# Side-chain recognition between a minibinder and a bS18 acetyltransferase

The target is the [ribosomal protein bS18]-alanine N-acetyltransferase of Pseudidiomarina: MQFNIHELHEWDETIAEIETAAVELPWSQANLASCFSPSYRVFGLYRESQPQLIGYLILHQPLADEWTIMNIVVAPEFQRQGIGTRLVDYVCQLAQQQGACIWLEVRESNQVAIRLYQRLGFMYRGSRNDYYPTATGQREAAVLMCWEPTHGSR

The starting design is an 87-residue minibinder: MNREELKEKGKAKLREMGVKEEVIAELEELIERLIDELLANRENKAKRQLAKFAFGMKLEEAFRDAPELVTLRHAGYAAAYIDQLVR

The predicted pose of the binder on its target:
Amino acid sequence: MQFNIHELHEWDETIAEIETAAVELPWSQANLASCFSPSYRVFGLYRESQPQLIGYLILHQPLADEWTIMNIVVAPEFQRQGIGTRLVDYVCQLAQQQGACIWLEVRESNQVAIRLYQRLGFMYRGSRNDYYPTATGQREAAVLMCWEPTHGSR
Amino acid sequence: MNREELKEKGKAKLREMGVKEEVIAELEELIERLIDELLANRENKAKRQLAKFAFGMKLEEAFRDAPELVTLRHAGYAAAYIDQLVR
């Protein structure tokens, strides 16, 4: 299956549909749409044969050299096919070119994602208890990870 | 810069972005907690990042039903601004 990654420059209703379908505690549409603003960038992964948004990544770049992945979501029918990994790798390649590091946080229970981030070069940097809300109202710990560009390479 | 100066700078940034005074007043405790965590962790980049993430998450939770008043965009800008002033 062929995929293309594009930066999105304006709101697309499909983002809200994917968020609602794939995320237990989804962001509001207003919060998703607000990321089409300066210093925020949205990257979408699309099927090439059928131009359909199937995953997206929201990036915050408050500094030229220090970025944050705010959200990564893949449509349920396309999960576990490496799509989230492709989006993250794409952004890591951009960060390498700019000499930027990338921060992200992830639920502690999401060990599959943590291991995937580690394979991409993200390193553990800390954790925080009682951080993420859950559907029951209880909170789950977060793991903070950072990807750093390589030095001295040409 | 002391705690009160940082708080006023953070509130001013939100005001500059168009956030109404009554909303800024509701966010004051969250802003204070962010500042306290940033000041306590000047030498710990990871803990400062966690503080900024926590600020955004709590703001979203508080205004989930009224996102026209303030959003994660405002939180991201204000937290980054305050963190730069602390550094």
């Amino acid at each position: 299956m062929q995929f293309n990654i594009h930066e999105l420059h304006e709101w697309d209703e499909t983002i809200a549909e994917i968020e609602t379908a794939a995320v237990e505690l989804p962001w509001s549409q207003a919060n998703l749409a607000s990321c089409f603003s300066p210093s925020y960038r949205v990257f979408g992964l699309y099927r090439e044969s059928q131009p359909q948004l199937i995953g997206y990544l929201i990036l915050h770049q408050p500094l030229a050299d220090e970025w944050t992945i705010m959200n990564i979501v893949v449509a349920p029918e396309f999960q576990r096919q490496g799509i989230g990994t492709r989006l993250v790798d794409y952004v890591c390649q951009l960060a390498q070119q700019q000499g930027a590091c990338i921060w992200l946080e992830v639920r502690e229970s999401n060990q599959v994602a943590i291991r995937l981030y580690q394979r991409l070069g993200f390193m553990y940097r800390g954790s925080r208890n009682d951080y993420y809300p859950t559907a029951t109202g209880q909170r789950e710990a977060a793991v903070l990870m950072c990807w750093e560009p390589t030095h001295g390479s040409r | 810069m002391n705690r009160e100066e940082l708080k006023e700078k953070g509130k001013a940034k939100l005001r500059e972005m168009g956030v109404k005074e009554e909303v800024i007043a509701e966010l004051e405790e969250l802003i204070e907690r962010l500042i306290d965590e940033l000041l306590a962790n000047r030498e710990n980049k990871a803990k400062r990042q966690l503080a900024k993430f926590a600020f955004g998450m709590k703001l979203e939770e508080a205004f989930r039903d009224a996102p026209e008043l303030v959003t994660l965009r405002h939180a991201g800008y204000a937290a980054a601004y305050i963190d730069q002033l602390v550094r």

The site spans target strands bearing Trp103, Leu144, Tyr131 and Tyr132, interspersed with charged residues such as Glu66, Glu105 and Arg128. It extends to Trp27, Asn31, Ser34 and Tyr40. The binder meets this surface mainly through helices 3 and 4 and the loop between them.

All structures and binding effects here are computed, not measured. Each candidate is compared with its parent, the best design so far.

## 1. F53H + P67H

Binder Phe53, in helix 3, rests against target Thr68, Leu104, Glu105 and Leu144, while the binder's loop residue Pro67 touches target Ala30. F53H + P67H is predicted to strongly disfavor complex formation, and the parent stays. No reliable bound arrangement emerges. Polar histidine may replace the phenyl ring poorly, but either substitution could be responsible.

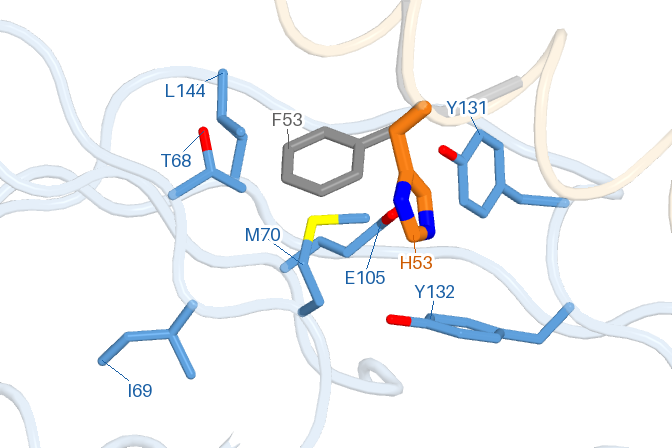
F53H is overlaid on the parent's pose near target Thr68, Glu105 and Leu144, with the old side chain gray, the new orange and target residues blue. The close-ups each come from a single predicted structure, whose polar contacts are dashed; a bond that most other predictions lack is treated as absent in the text.

## 2. L72N + Q84F

In binder helix 4, Leu72 lies against target Trp27 and Asn31, and its backbone hydrogen-bonds to Asn31 and Tyr40. Binder Gln84 meets target Leu63. Under L72N + Q84F, predicted affinity falls sharply, and the pair is dropped. The complex cannot be modelled confidently. Losing nonpolar contact with Trp27 is one possible cause.

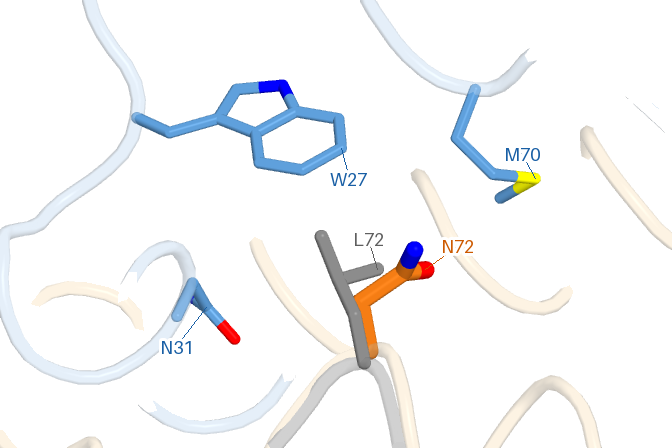
L72N is overlaid on the parent's pose beside target Trp27, Asn31 and Met70.

## 3. L72P + Y77S

Binder Leu72 contacts target Trp27 and Asn31, and binder Tyr77, also in helix 4, hydrogen-bonds to target Ser39 and the Pro38 backbone. The L72P + Y77S variant is predicted to engage the target about as strongly as the parent, which is retained. Pro72 keeps the packing without the backbone bonds, and Ser77 only grazes the surface. A new bond from binder Arg73 to the target's Ser34 backbone may offset these losses.

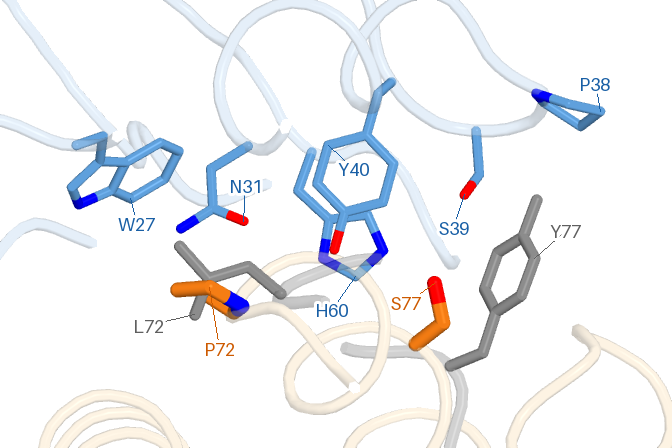
L72P + Y77S is shown with target Trp27, Asn31, Pro38 and Ser39.

## 4. F53Y + M57I

Binder Phe53 sits against the target strands, and Met57, a helical turn along, touches target Tyr131 and Tyr132. With F53Y + M57I, modelled target engagement is greatly reduced, so the parent stands. No dependable pose results. The added hydroxyl may be hard to accommodate, or branched isoleucine may fit less well than flexible methionine.

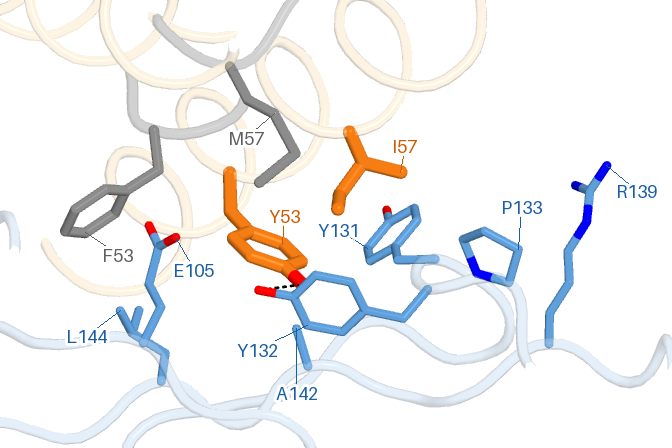
F53Y + M57I is shown with target Glu105, Tyr131, Tyr132 and Leu144.

## 5. Q49K + A51E

In binder helix 3, Gln49 contacts target Trp103 and Leu144, while Ala51 just brushes target Arg128. Q49K + A51E is expected to leave the binder less able to bind, and is set aside. The binder's placement is uncertain, so contacts cannot show which new charge is costly.

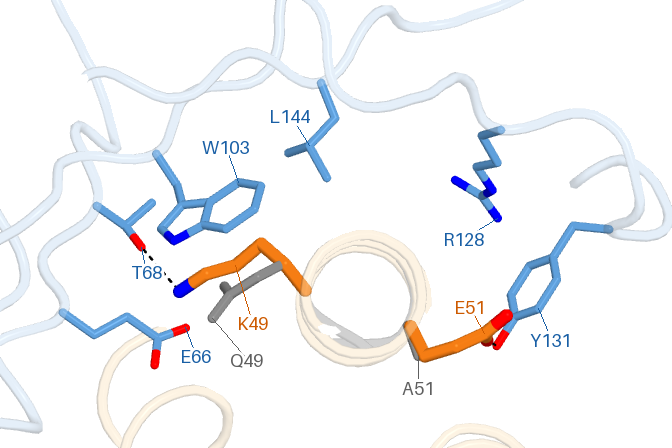
Q49K + A51E is shown with target Glu66, Trp103, Arg128 and Leu144.

## 6. Q49Y + F53M

Binder Gln49 and Phe53 cover adjoining patches around target Leu144. The computed effect of Q49Y + F53M on binding is roughly neutral, and the parent remains.

The binder shifts. Its Tyr49 lies against target Trp103 and hydrogen-bonds to Thr68 and Glu105, while its Met53 meets target Glu105, Tyr131 and Leu144. Salt bridges to target Glu66 and Glu148 form as those to Arg128 and Arg139 break, suggesting an even trade.

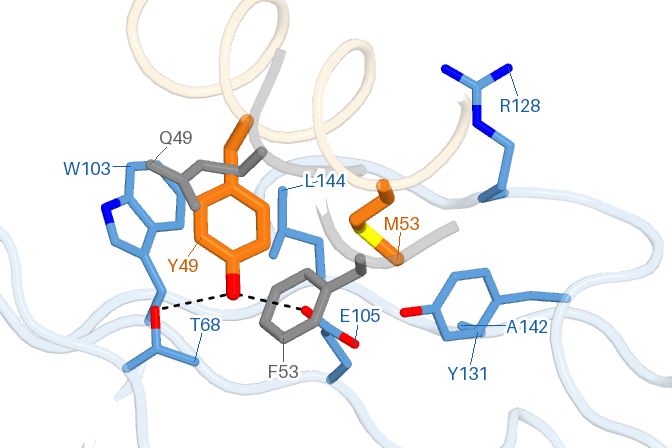
Q49Y + F53M is shown with target Thr68, Trp103, Glu105 and Leu144.

## 7. L72F + R87E

Binder Leu72 adjoins target Trp27, and the binder's terminal Arg87 forms a salt bridge with target Glu66. L72F + R87E likely disfavors complex formation in the model, and is not kept. No convincing pose is found. Glutamate could repel Glu66, and phenylalanine may be too bulky beside Trp27.

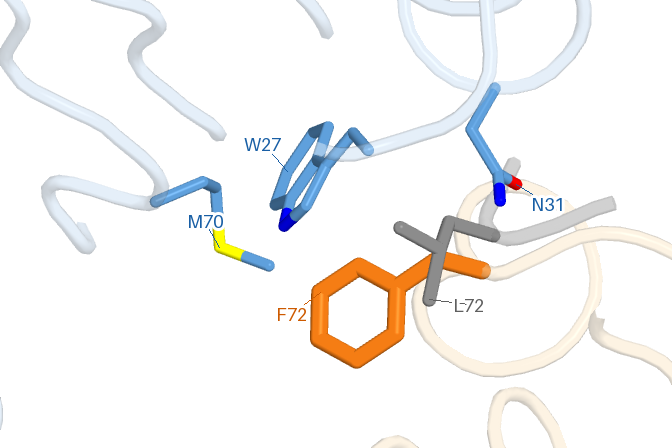
L72F is shown with target Trp27, Asn31 and Met70.

## 8. P67I + Y77F

Binder Pro67 touches target Ala30, while binder Tyr77 hydrogen-bonds to target Pro38 and Ser39. Under P67I + Y77F, computed affinity drops steeply, leaving the parent in place. The bound geometry is unresolved. Phenylalanine lacks the bonding hydroxyl, yet candidate 3 tolerates losing those bonds, so suspicion leans toward the loss of proline's rigidity in the loop.

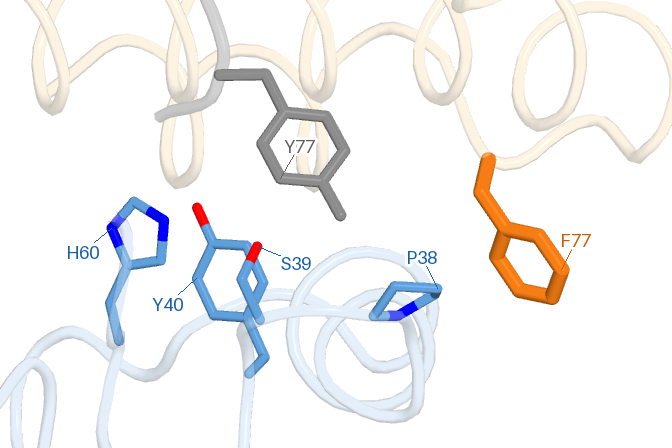
Y77F is overlaid on the parent's pose near target Pro38, Ser39, Tyr40 and His60.

## 9. P67T + R73Y

Binder Pro67 meets target Ala30, and binder Arg73, in helix 4, lies along target Ser37 and Tyr40. The P67T + R73Y variant is predicted to engage the target less strongly than the parent, and is discarded. It has no trustworthy pose. Replacing Pro67 again accompanies a loss, which fits a role in shaping the loop without proving one.

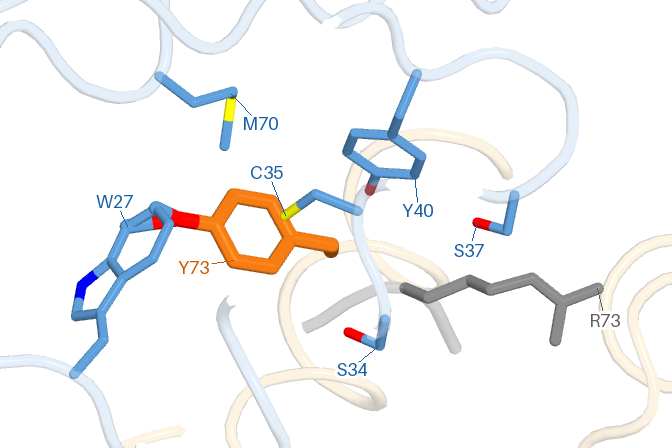
R73Y is shown with target Ser34, Ser37 and Tyr40.

## 10. M57R + L72P

Binder Met57 contacts target Tyr131 and Tyr132, and binder Leu72 contacts target Trp27 and Asn31. With M57R + L72P, predicted engagement is comparable to that of the parent, which stays. Both new residues preserve the packing. Arg57 adds a salt bridge to target Glu105, and binder Arg73 again bonds to the target's Ser34 backbone. These gains may balance the backbone bonds that Pro72 gives up.

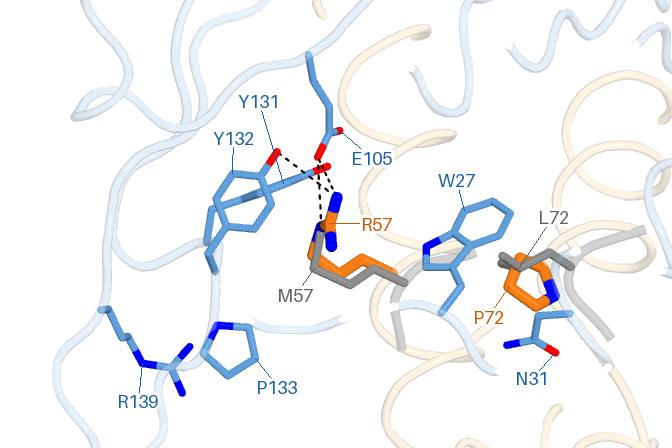
M57R + L72P is shown with target Trp27, Asn31, Glu105, Tyr131 and Tyr132.

## 11. L50Q

Binder Leu50, in helix 3, leans on target Leu144. L50Q is expected to leave the binder far better able to bind, and this candidate becomes the parent.

Gln50 keeps the Leu144 contact and adds packing and a backbone hydrogen bond to target Arg128. Binder Gln49 loses its packing against Leu144, as binder Arg73 does against target Tyr40. Glutamine plausibly suits this border between nonpolar and charged surface, since it offers methylene groups for packing and a polar tip.

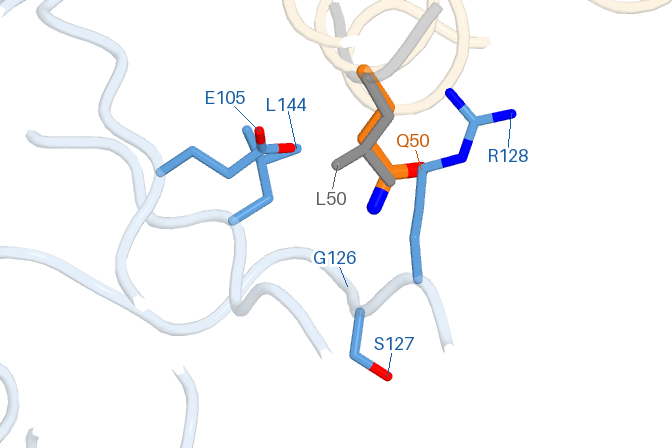
L50Q is shown with target Gly126, Ser127, Arg128 and Leu144.

## 12. R73N

In the new parent, binder Arg73 only skims target Ser34, Ser37 and Tyr40. The predicted effect of R73N on binding is about neutral, and it is not adopted. Asn73 hydrogen-bonds to Ser37 and the Ser34 backbone and packs against Ser34 and Tyr40. The new bonds may merely repay the cost of removing water from these polar groups.

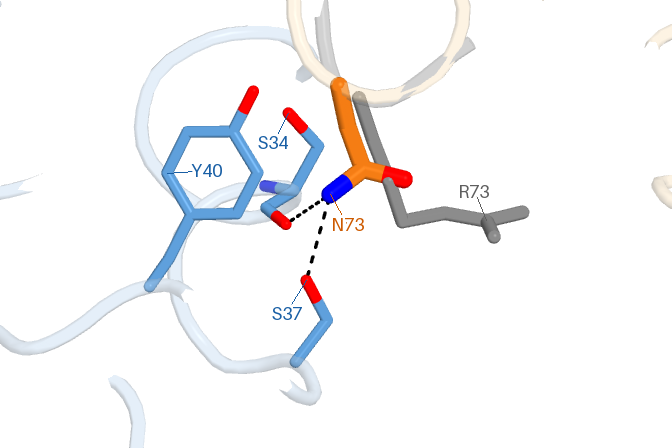
R73N is shown with target Ser34, Ser37 and Tyr40.

## 13. Q49I + E60Q

Binder Gln49 now hydrogen-bonds to target Thr68 and contacts Trp103, while binder Glu60, in helix 3, scarcely reaches target Asn31. Q49I + E60Q is predicted to favor complex formation, and both substitutions are carried forward.

Ile49 packs against target Glu66 and Trp103, whereas Gln60 stays marginal. Binder Phe53 trades target Trp103 for Met70, and binder Thr71 gains target Ala30. Nonpolar packing at position 49 may help, though so may removing the charge at 60.

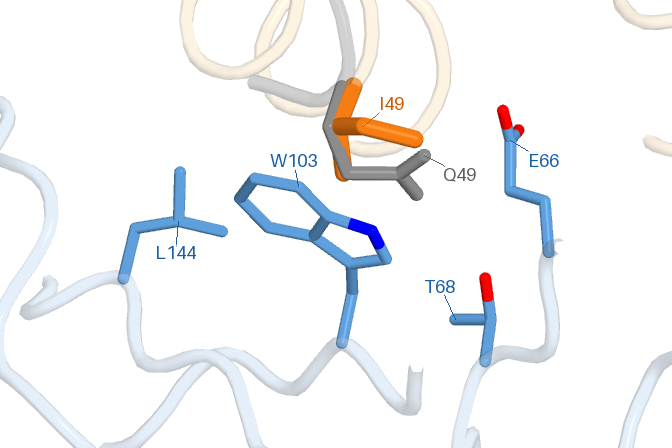
Q49I is shown with target Glu66, Thr68, Trp103 and Leu144.

## 14. A46E + R87K

Binder Ala46, in helix 3, touches target Trp103, and binder Arg87 pairs with target Glu66. Under A46E + R87K, modelled affinity goes down, and the parent is kept. Glu46 gains a salt bridge to target Arg125 and helix 4 gains packing, but Lys87 makes no lasting contact. Losing the Glu66 pairing, or placing a carboxylate against Trp103, may outweigh the gains.

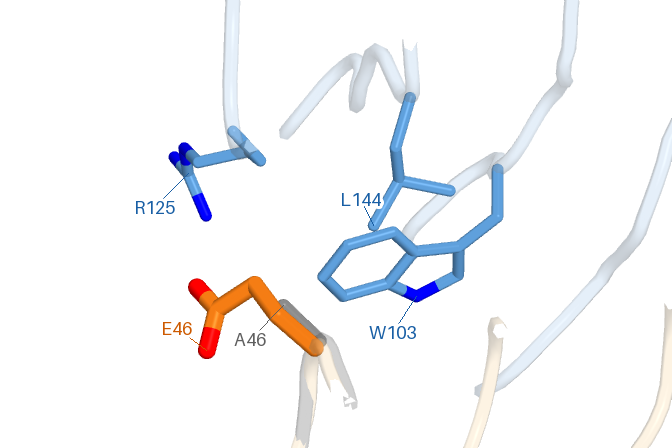
A46E is shown with target Trp103, Arg125 and Leu144.

## 15. Q60R + R73W

Binder Gln60 lightly brushes target Trp27 and Asn31, and binder Arg73 rests on target Ser34 and Ser37. The Q60R + R73W variant is predicted to engage the target more strongly than the parent, and replaces it.

Arg60 lies against target Trp27 and hydrogen-bonds to the Pro26 backbone. Trp73 covers target Ser34, Ser37, Pro38 and Tyr40, with hydrogen bonds to Ser34 and the Pro38 backbone. Binder Thr71, Ala80 and Gln84 also gain contacts. Both larger side chains probably reach underused surface, but their contributions cannot be separated.

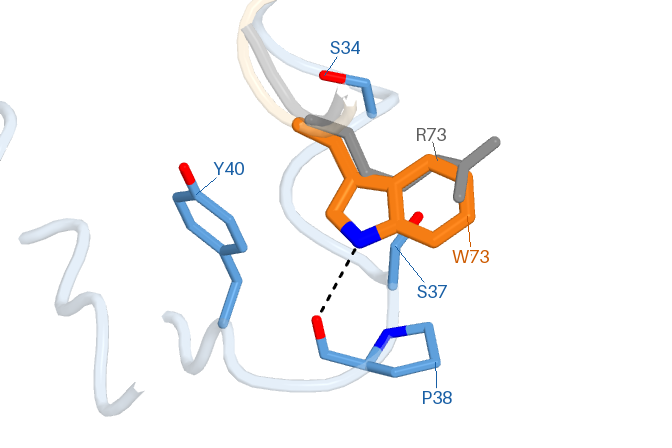
R73W is shown with target Ser34, Ser37, Pro38 and Tyr40.

## What the target asks of a binder

The best design overall carries Q49I + L50Q + E60R + R73W and is predicted to bind far better than the start: MNREELKEKGKAKLREMGVKEEVIAELEELIERLIDELLANRENKAKRIQAKFAFGMKLREAFRDAPELVTLWHAGYAAAYIDQLVR

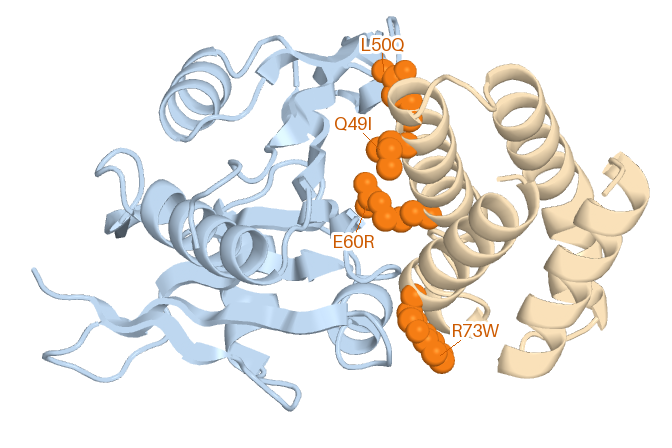
The final complex has the target in pale blue and the binder in pale orange, with side chains that differ from the start as orange spheres.

The predictions most clearly favor glutamine over leucine at binder position 50, beside target Leu144, although its Arg128 contacts do not persist in the final model. They also favor nonpolar Ile49 against target Trp103, long Arg60 beside target Trp27, and broad Trp73 over target Ser34 to Tyr40. Each of these three is supported only as part of a pair.

The favored binder keeps small Ala46, hydrophobic Phe53 and Met57, rigid Pro67 and aliphatic Leu72. Its Glu37 and Glu61 pair with target Arg128 and Arg139, and its Lys52 and Arg87 with target Glu66. Methionine at 53, arginine at 57, proline at 72 and serine at 77 are tolerated in the combinations tried.

On the evidence of paired substitutions, the predictions advise against polar rings at 53, asparagine or phenylalanine at 72, new charges at 46, 49 and 51, and replacing Pro67 or Arg87. An extra hydrogen bond or salt bridge does not by itself ensure better predicted binding.